Nanobody design against an Enterococcus DUF771 domain-containing protein

The starting design is a 124-residue nanobody: QVQLVESGGGSVQAGGSLRLSCAASGSIDRILAMAWFRQAPGKGREGVAVISLSTYYADAVKGRFTISQDNAKNTLYLQMNSLKPEDTAMYYCAASEERVSRRFFGRPSMYDYWGQGTQVTVSS

Its target is a DUF771 domain-containing protein from Enterococcus: MQTLKFENVSFEMSAPENIVLVPKQEYGRLVENDLSGKTWTMNDLRERLGNVDARVIREKVLYPYRKELDVLNGGFVVYPKKTGSPWKFQASKMAQFIDEHWKLFLTL

Modelled complex:
Amino acid sequence: MQTLKFENVSFEMSAPENIVLVPKQEYGRLVENDLSGKTWTMNDLRERLGNVDARVIREKVLYPYRKELDVLNGGFVVYPKKTGSPWKFQASKMAQFIDEHWKLFLTL
Amino acid sequence: QVQLVESGGGSVQAGGSLRLSCAASGSIDRILAMAWFRQAPGKGREGVAVISLSTYYADAVKGRFTISQDNAKNTLYLQMNSLKPEDTAMYYCAASEERVSRRFFGRPSMYDYWGQGTQVTVSS
């Protein structure tokens, strides 16, 4: 059996136009944090919180923090104007709020 | 429907201490946050400290000022130690019917009720 040895060799290769190379750890972070442009319903929020009762979320979070959260005040939550109207949340900003208030959310 | 009355202001030399008080009366059962603000001449109102679910302080006063309250007397306090000339300002008590987060505690629009203020003057 013959072997060929190459030492001090360098070469360049082009990546295909449709491929971006990223470290595995950065790819995992990009996938985990891809909430851009997403709108959550109350059910989406509940799933993120371990299916906490919507009443608890409203009473402990959404109404006590309304000045900050309401889109009418520059926030990222659409509060229902009438009973039965849907809640809407900008997902990325709601996720950030949850992280910033982790003690509150862990004790719901 | 909520009245706030500050007291305890005055003149003190640098390095000294003062304790401000804010007596709250009226429909206080709905109050979810109480705070101290200050305003130096020619400047806007600045958040100093708040009690909400947690307690927050402005960086300039951390370790020197302590906010507290006595629920039996419906009174908010600000213990101010190691006072500096830059602490000279009119100090205001404020209250909100909503909770106040770390990011927004220094925004006056978060607060529904205000006292008339008490002057603190720190001389060199």
């Amino acid at each position: 059996m013959q072997t060929l040895k190459f030492e001090n060799v360098s070469f360049e290769m082009s990546a295909p136009e449709n491929i971006v190379l990223v470290p595995k750890q950065e790819y995992g972070r990009l996938v985990e944090n891809d909430l851009s442009g997403k709108t959550w319903t109350m059910n989406d929020l509940r799933e993120r919180l371990g299916n906490v009762d919507a009443r608890v979320i409203r009473e402990k979070v959404l109404y006590p923090y309304r000045k900050e959260l309401d889109v009418l005040n520059g926030g990222f939550v659409v509060y229902p104007k009438k009973t039965g109207s849907p809640w809407k949340f900008q997902a990325s900003k709601m996720a950030q709020f949850i992280d910033e208030h982790w003690k509150l959310f862990l004790t719901l | 429907q909520v009245q706030l009355v500050e007291s305890g202001g005055g003149s003190v030399q640098a390095g000294g201490s003062l304790r401000l008080s804010c007596a709250a009366s009226g429909s206080i059962d709905r109050i979810l946050a109480m705070a101290w603000f200050r305003q130096a001449p020619g400047k806007g109102r600045e958040g100093v400290a708040v009690i909400s679910l947690s307690t927050y302080y402005a960086d300039a006063v951390k370790g020197r000022f302590t906010i507290s309250q006595d629920n039996a007397k419906n009174t908010l306090y600000l213990q101010m130690n190691s006072l500096k000339p830059e602490d000279t300002a009119m100090y205001y008590c404020a209250a909100s019917e909503e909770r106040v987060s770390r990011r927004f505690f220094g925004r006056p629009s978060m607060y529904d009720y205000w006292g008339q203020g008490t002057q603190v003057t720190v001389s060199s």

All structures, and all verdicts on whether a change helps or harms binding, are computed rather than measured. Numbering is sequential along each chain, with no antibody scheme.

The binder sits mainly through CDR3, which lies along target residues Pro64, Tyr65, Arg66, Lys67 and Glu68, where a loop enters a helix. Binder Glu98, Arg99, Ser101 and Phe104 line this stretch. Binder Met110 rests against target Lys67, which also forms a salt bridge with binder Asp112. From CDR2, Leu53 reaches target Leu104.

1. The mutant is Val100Ile with Ser101Pro. Binder Val100 grazes target Tyr65, and Ser101 hydrogen-bonds to target Glu68. Predicted binding after these changes is far worse than that of the starting design, which remains the working design. No reliable pose emerges. Proline lacks both serine's hydroxyl and a backbone NH, so a lost hydrogen bond may contribute.

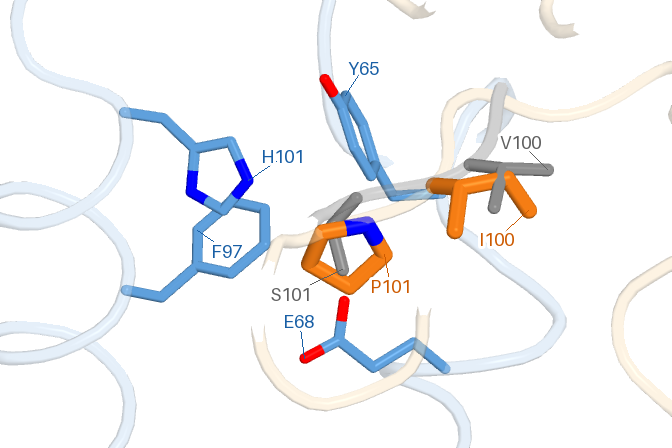
Binder Ser101Pro and Val100Ile near target Tyr65, Glu68 and His101, with old side chains gray, new ones orange and target residues blue. The close-ups each come from a single predicted structure, whose polar contacts are dashed; only those that persist from model to model count as bonds in the text.

2. Arg99Val comes with Ser109Gly. Binder Arg99 lies against target Pro64 and Tyr65 and shares a backbone-to-backbone hydrogen bond with that proline; Ser109 only brushes target Lys67. Against the working design, the pair is predicted to leave a much poorer binder. The complex cannot be modelled with confidence. A short, beta-branched valine may cover the two target rings poorly.

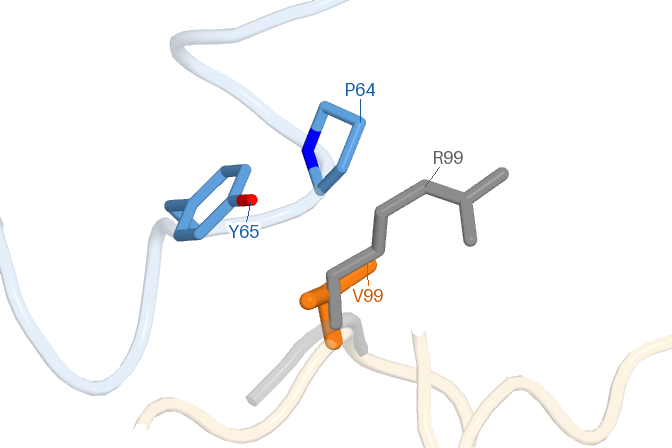
Binder Arg99Val beside target Pro64 and Tyr65.

3. Val100Ile is paired with Ser101Trp, replacing the binder's light touch on target Tyr65 and its hydrogen-bonding partner for target Glu68. Due to these changes, the computed interaction is severely undermined. The pose is uncertain. Tryptophan may be too large for the serine's place, though Val100Ile, shared with mutant 1, could also be responsible.

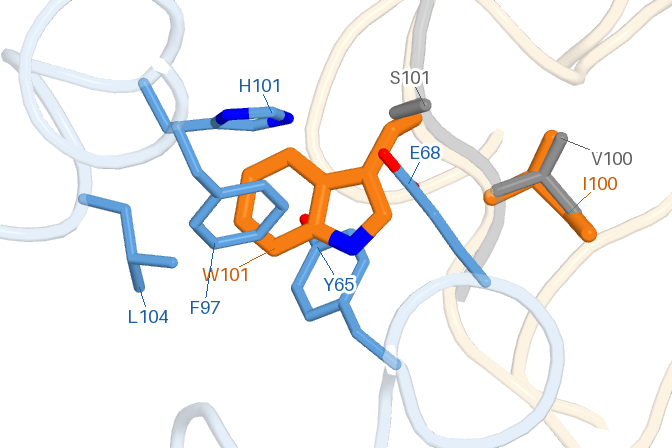
Binder Ser101Trp and Val100Ile, laid onto the working design's pose, near target Tyr65, Glu68 and His101.

4. Arg99Gly and Ser109Met alter the binder arginine lying on target Pro64 and Tyr65 and the serine skimming target Lys67. Binding is expected to fall far below that of the working design. The binder finds no dependable placement. Glycine offers no side chain for packing and may loosen the backbone that bonds to the target.

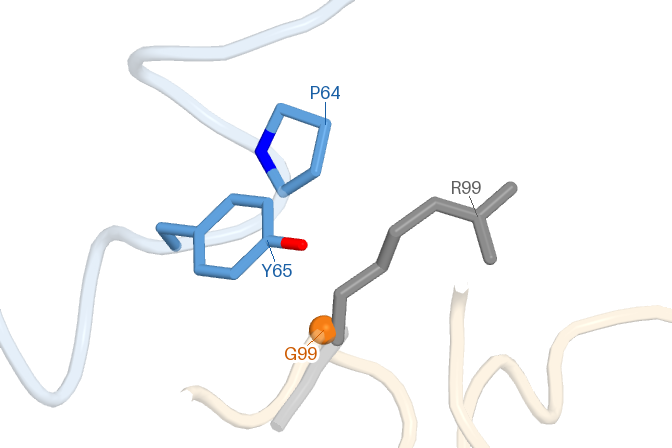
Binder Arg99Gly beside target Pro64 and Tyr65.

5. Glu98Asp comes with Val100Glu. Binder Glu98 contacts target Pro64, Arg66 and Lys67 and hydrogen-bonds to the backbone of the latter two; Val100 hardly reaches target Tyr65. The changes are predicted to leave a far weaker binder than the working design. No trustworthy pose results. Either the shortened acid or the added charge could be unfavorable.

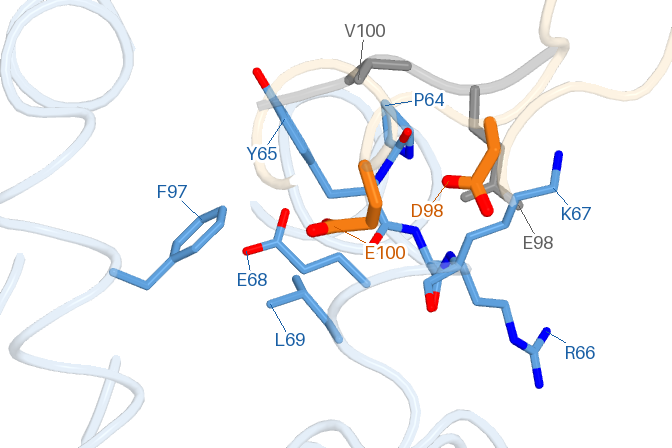
Binder Glu98Asp and Val100Glu, laid onto the working design's pose, along target Pro64 to Leu69.

6. The mutant combines Arg99Tyr and Phe104Arg. Binder Arg99 covers target Pro64 and Tyr65, while Phe104 leans on target Glu68. Due to the pair, the modelled interaction is undermined. The pose is too uncertain to show which change is responsible.

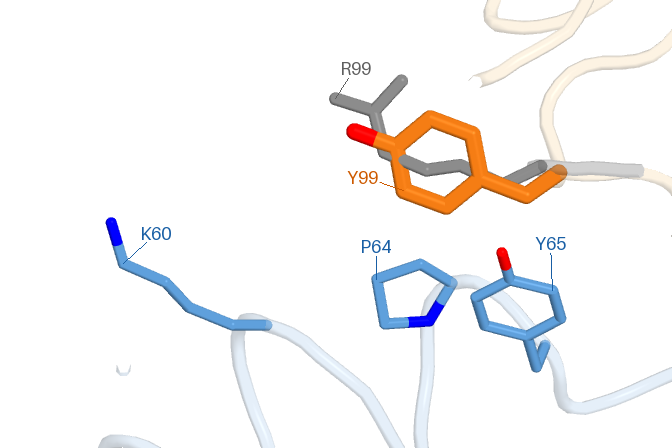
Binder Arg99Tyr near target Lys60, Pro64 and Tyr65.

7. The mutant combines Leu53Asp and Arg99Tyr. Binder Leu53 touches target Leu104, while Arg99 covers target Pro64 and Tyr65. Predicted binding is better than that of the working design, and both changes carry forward. Binder Asp53 now contacts and hydrogen-bonds to target Tyr65, and Tyr99 keeps the arginine's backbone bond and packing partners. The new bond may help, as may an aromatic ring against proline and tyrosine, but their effects are not separated.

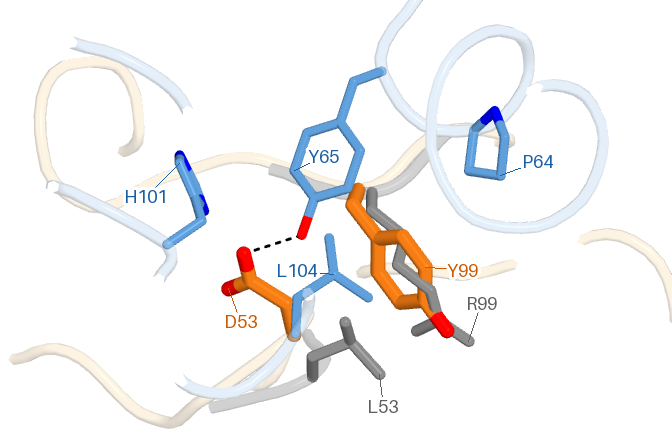
Binder Arg99Tyr and Leu53Asp near target Pro64, Tyr65 and Leu104.

8. Glu98Tyr and Ser101Val replace binder residues that hydrogen-bond, respectively, to the target backbone at Arg66 and Lys67 and to target Glu68. Against the working design, they are predicted to leave a much poorer binder. No convincing pose appears. Disturbing both polar anchors at once is a plausible cause.

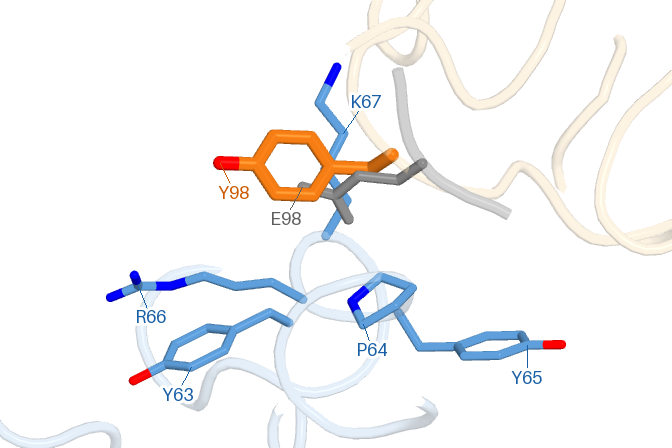
Binder Glu98Tyr along target Tyr63 to Lys67.

9. Arg103Tyr comes with Phe104His. In the working design, binder Arg103 forms a salt bridge with target Glu100, and binder Phe104 rests on target Glu68. Due to these changes, the computed interaction is greatly weakened. The placement is unreliable. Tyrosine cannot keep the salt bridge, and the smaller, more polar histidine may pack less well than phenylalanine.

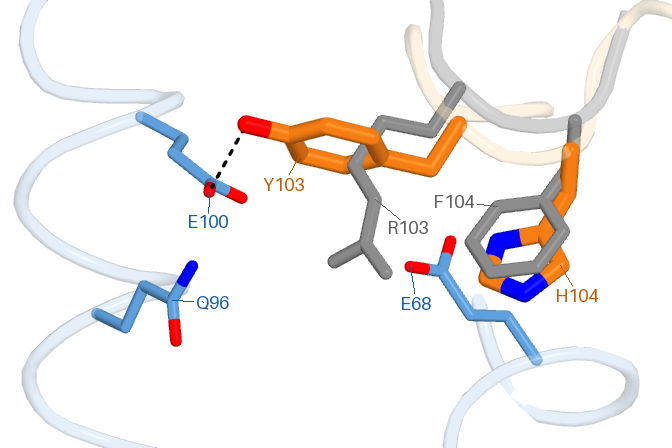
Binder Arg103Tyr and Phe104His near target Glu68, Gln96 and Glu100.

10. Ser96Asp is paired with Tyr99Val. Binder Ser96 hydrogen-bonds to target Lys67, and Tyr99 lies over target Pro64 and Tyr65. Modelled binding is far worse than that of the working design. There is no credible pose, even with an acid introduced near the lysine. As in mutant 2, valine may offer too little packing surface.

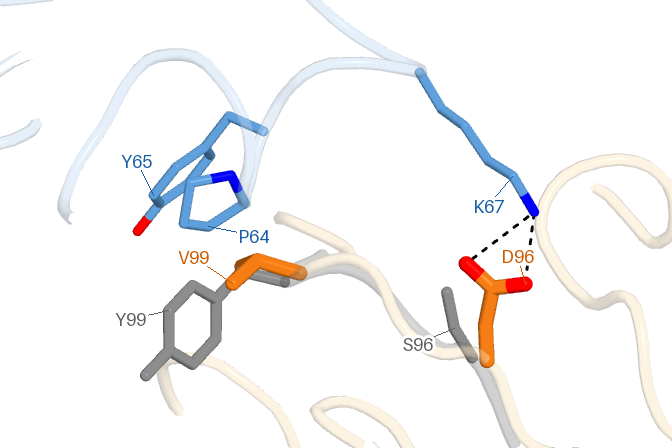
Binder Tyr99Val and Ser96Asp near target Pro64, Tyr65 and Lys67.

11. Glu98Gln comes with Arg103Asn. Binder Glu98 bonds to the target backbone at Arg66 and Lys67, and Arg103 pairs with target Glu100. Against the working design, the changes are predicted to leave a better binder, and both are kept. Binder Gln98 retains those bonds and adds one to the backbone of target Tyr63. Binder Asn103 has no stable contact, and Ser96 loses its bond to target Lys67. An amide can donate hydrogen bonds as well as accept them, which may suit this backbone enough to outweigh the losses.

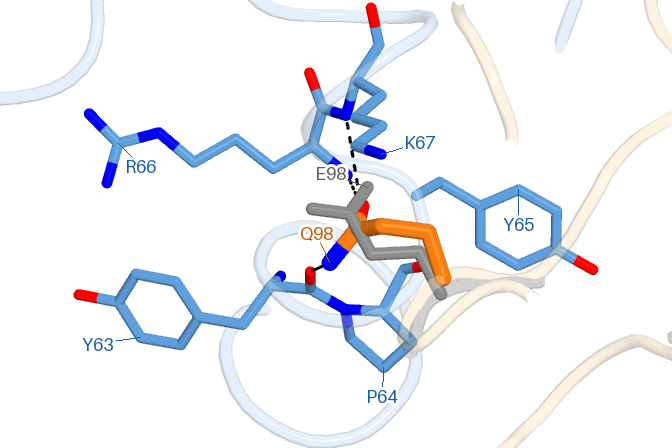
Binder Glu98Gln along target Tyr63 to Lys67.

12. Gln98Met and Tyr99Asn replace the binder amide bonded to target Tyr63, Arg66 and Lys67 and the ring covering target Pro64 and Tyr65. Due to the pair, the predicted interaction is undermined. Binder Met98 touches target Pro64, Arg66 and Lys67 without hydrogen bonds, while Asn99 keeps the tyrosine's partners. Binder Ser101 gains a backbone hydrogen bond to target Glu68, but Asp53 stops packing against target Tyr65. The bonds lost at binder position 98 probably contribute.

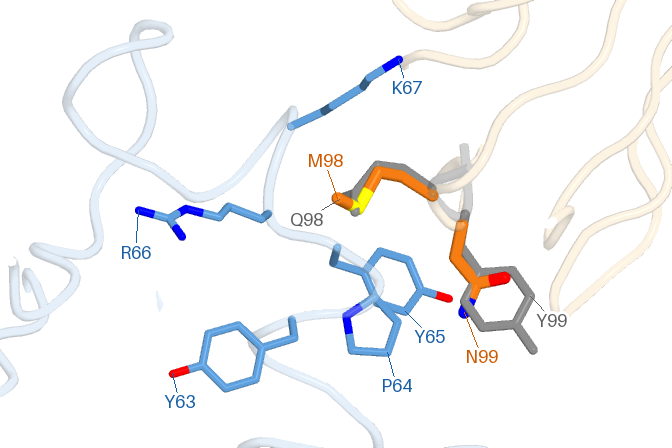
Binder Gln98Met and Tyr99Asn along target Tyr63 to Lys67.

13. Tyr99Arg comes with Tyr111Ile. Binder Tyr99 sits on target Pro64 and Tyr65, and Tyr111 just grazes target Lys67. Computed binding is far worse than that of the working design. Binder Arg99 keeps the same backbone bond and packing partners, and Ile111 makes no lasting contact. The contacts do not explain so large a drop; either lost ring could matter.

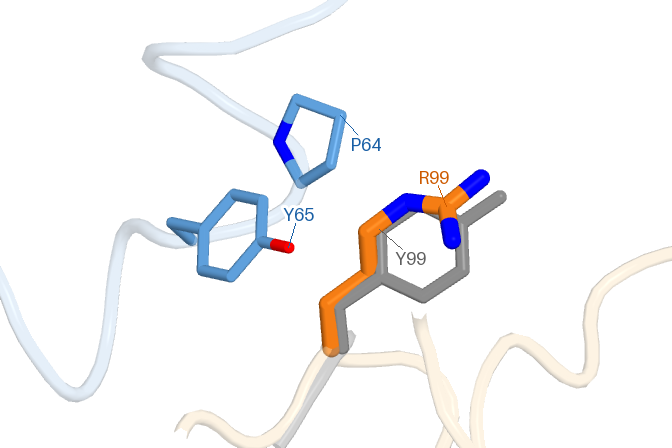
Binder Tyr99Arg beside target Pro64 and Tyr65.

14. Glu97Tyr is paired with Gln98Asn. Binder Glu97 has no consistent target contact, while Gln98 bonds to the backbone of target Tyr63, Arg66 and Lys67. The changes are predicted to leave a better binder than the working design, and both carry forward. Binder Asn98 nestles against target Pro64 and Lys67 and keeps the bonds to Arg66 and Lys67, though not Tyr63. Binder Tyr97 makes no regular contact either. These contacts do not account for the gain, which might involve the loop's shape or charge.

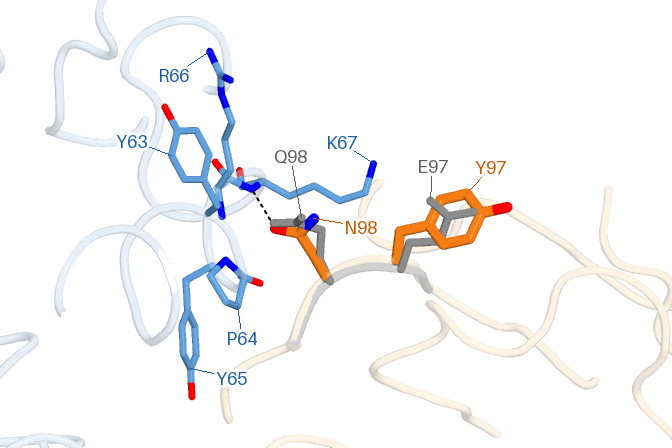
Binder Gln98Asn and Glu97Tyr with target Tyr63 to Lys67.

15. Ser101Val comes with Ser109Pro. Binder Ser101 now hydrogen-bonds to target Glu68 and His101, and binder Ser109 lightly touches target Lys67. Due to these changes, the modelled interaction is badly undermined. No reliable complex emerges. Valine has no hydroxyl for hydrogen bonding, and proline may also distort CDR3.

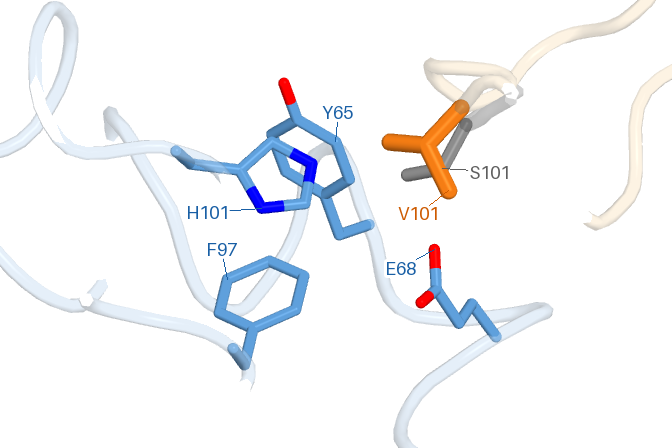
Binder Ser101Val, laid onto the working design's pose, near target Tyr65, Glu68 and His101.

16. Asn98Glu is paired with Tyr99Leu. Binder Asn98 bonds to the target backbone at Arg66 and Lys67, and Tyr99 covers target Pro64 and Tyr65. Predicted binding is far worse than that of the working design. Both new residues keep those contacts. Binder Ser96 and the Met110 backbone gain hydrogen bonds to target Lys67, while binder Leu32 loses its packing against target Pro64 and binder Ser101 its bond to target His101. Those losses may contribute, but the contacts do not clearly explain the size of the drop.

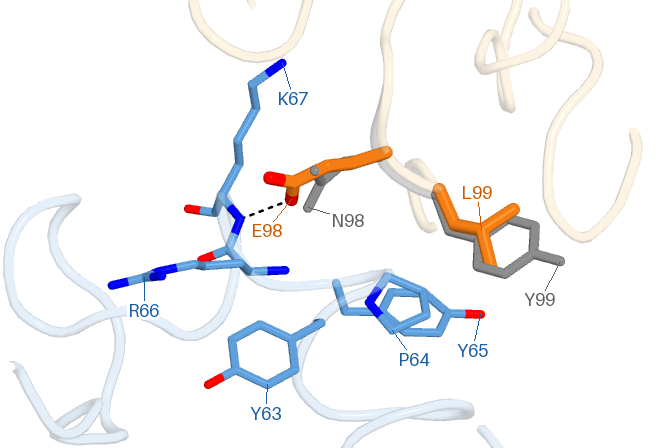
Binder Asn98Glu and Tyr99Leu along target Tyr63 to Lys67.

The best design overall is mutant 14: QVQLVESGGGSVQAGGSLRLSCAASGSIDRILAMAWFRQAPGKGREGVAVISDSTYYADAVKGRFTISQDNAKNTLYLQMNSLKPEDTAMYYCAASYNYVSRNFFGRPSMYDYWGQGTQVTVSS

It differs from the start by Leu53Asp, Glu97Tyr, Glu98Asn, Arg99Tyr and Arg103Asn. It is predicted to bind far better than the starting design, with moderate confidence in the modelled interface.

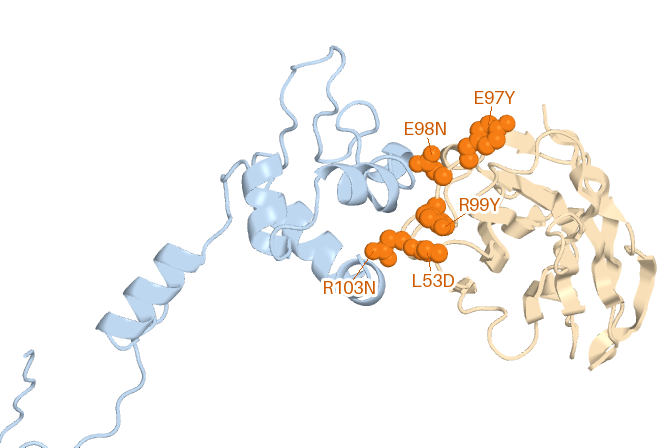
The final complex, with the target pale blue, the binder pale orange and side chains that differ from the start as orange spheres.

The predictions favor a binder that follows target Pro64 to Glu68, hydrogen-bonding to its backbone and covering its rings. Every mutant carries paired changes, so preferences at single positions are inferences. At binder position 98 they favor a neutral amide, Asn or Gln, facing the backbone of target Arg66 and Lys67. At binder position 99 they favor tyrosine over target Pro64 and Tyr65, accompanied by binder Asp53 bonding to that target tyrosine. They also favor keeping the binder's small, polar Ser101 and aromatic Phe104 against target Glu68. Binder Leu32 on target Pro64, and binder Met110 and Asp112 on target Lys67, complete the interface but are untested. The salt bridge to target Glu100 appears dispensable.

The predictions argue against Asp, Met or Tyr at binder position 98, small or aliphatic residues at 99, a return to Glu98 or Arg99, Pro, Trp or Val at 101, and Arg or His at 104.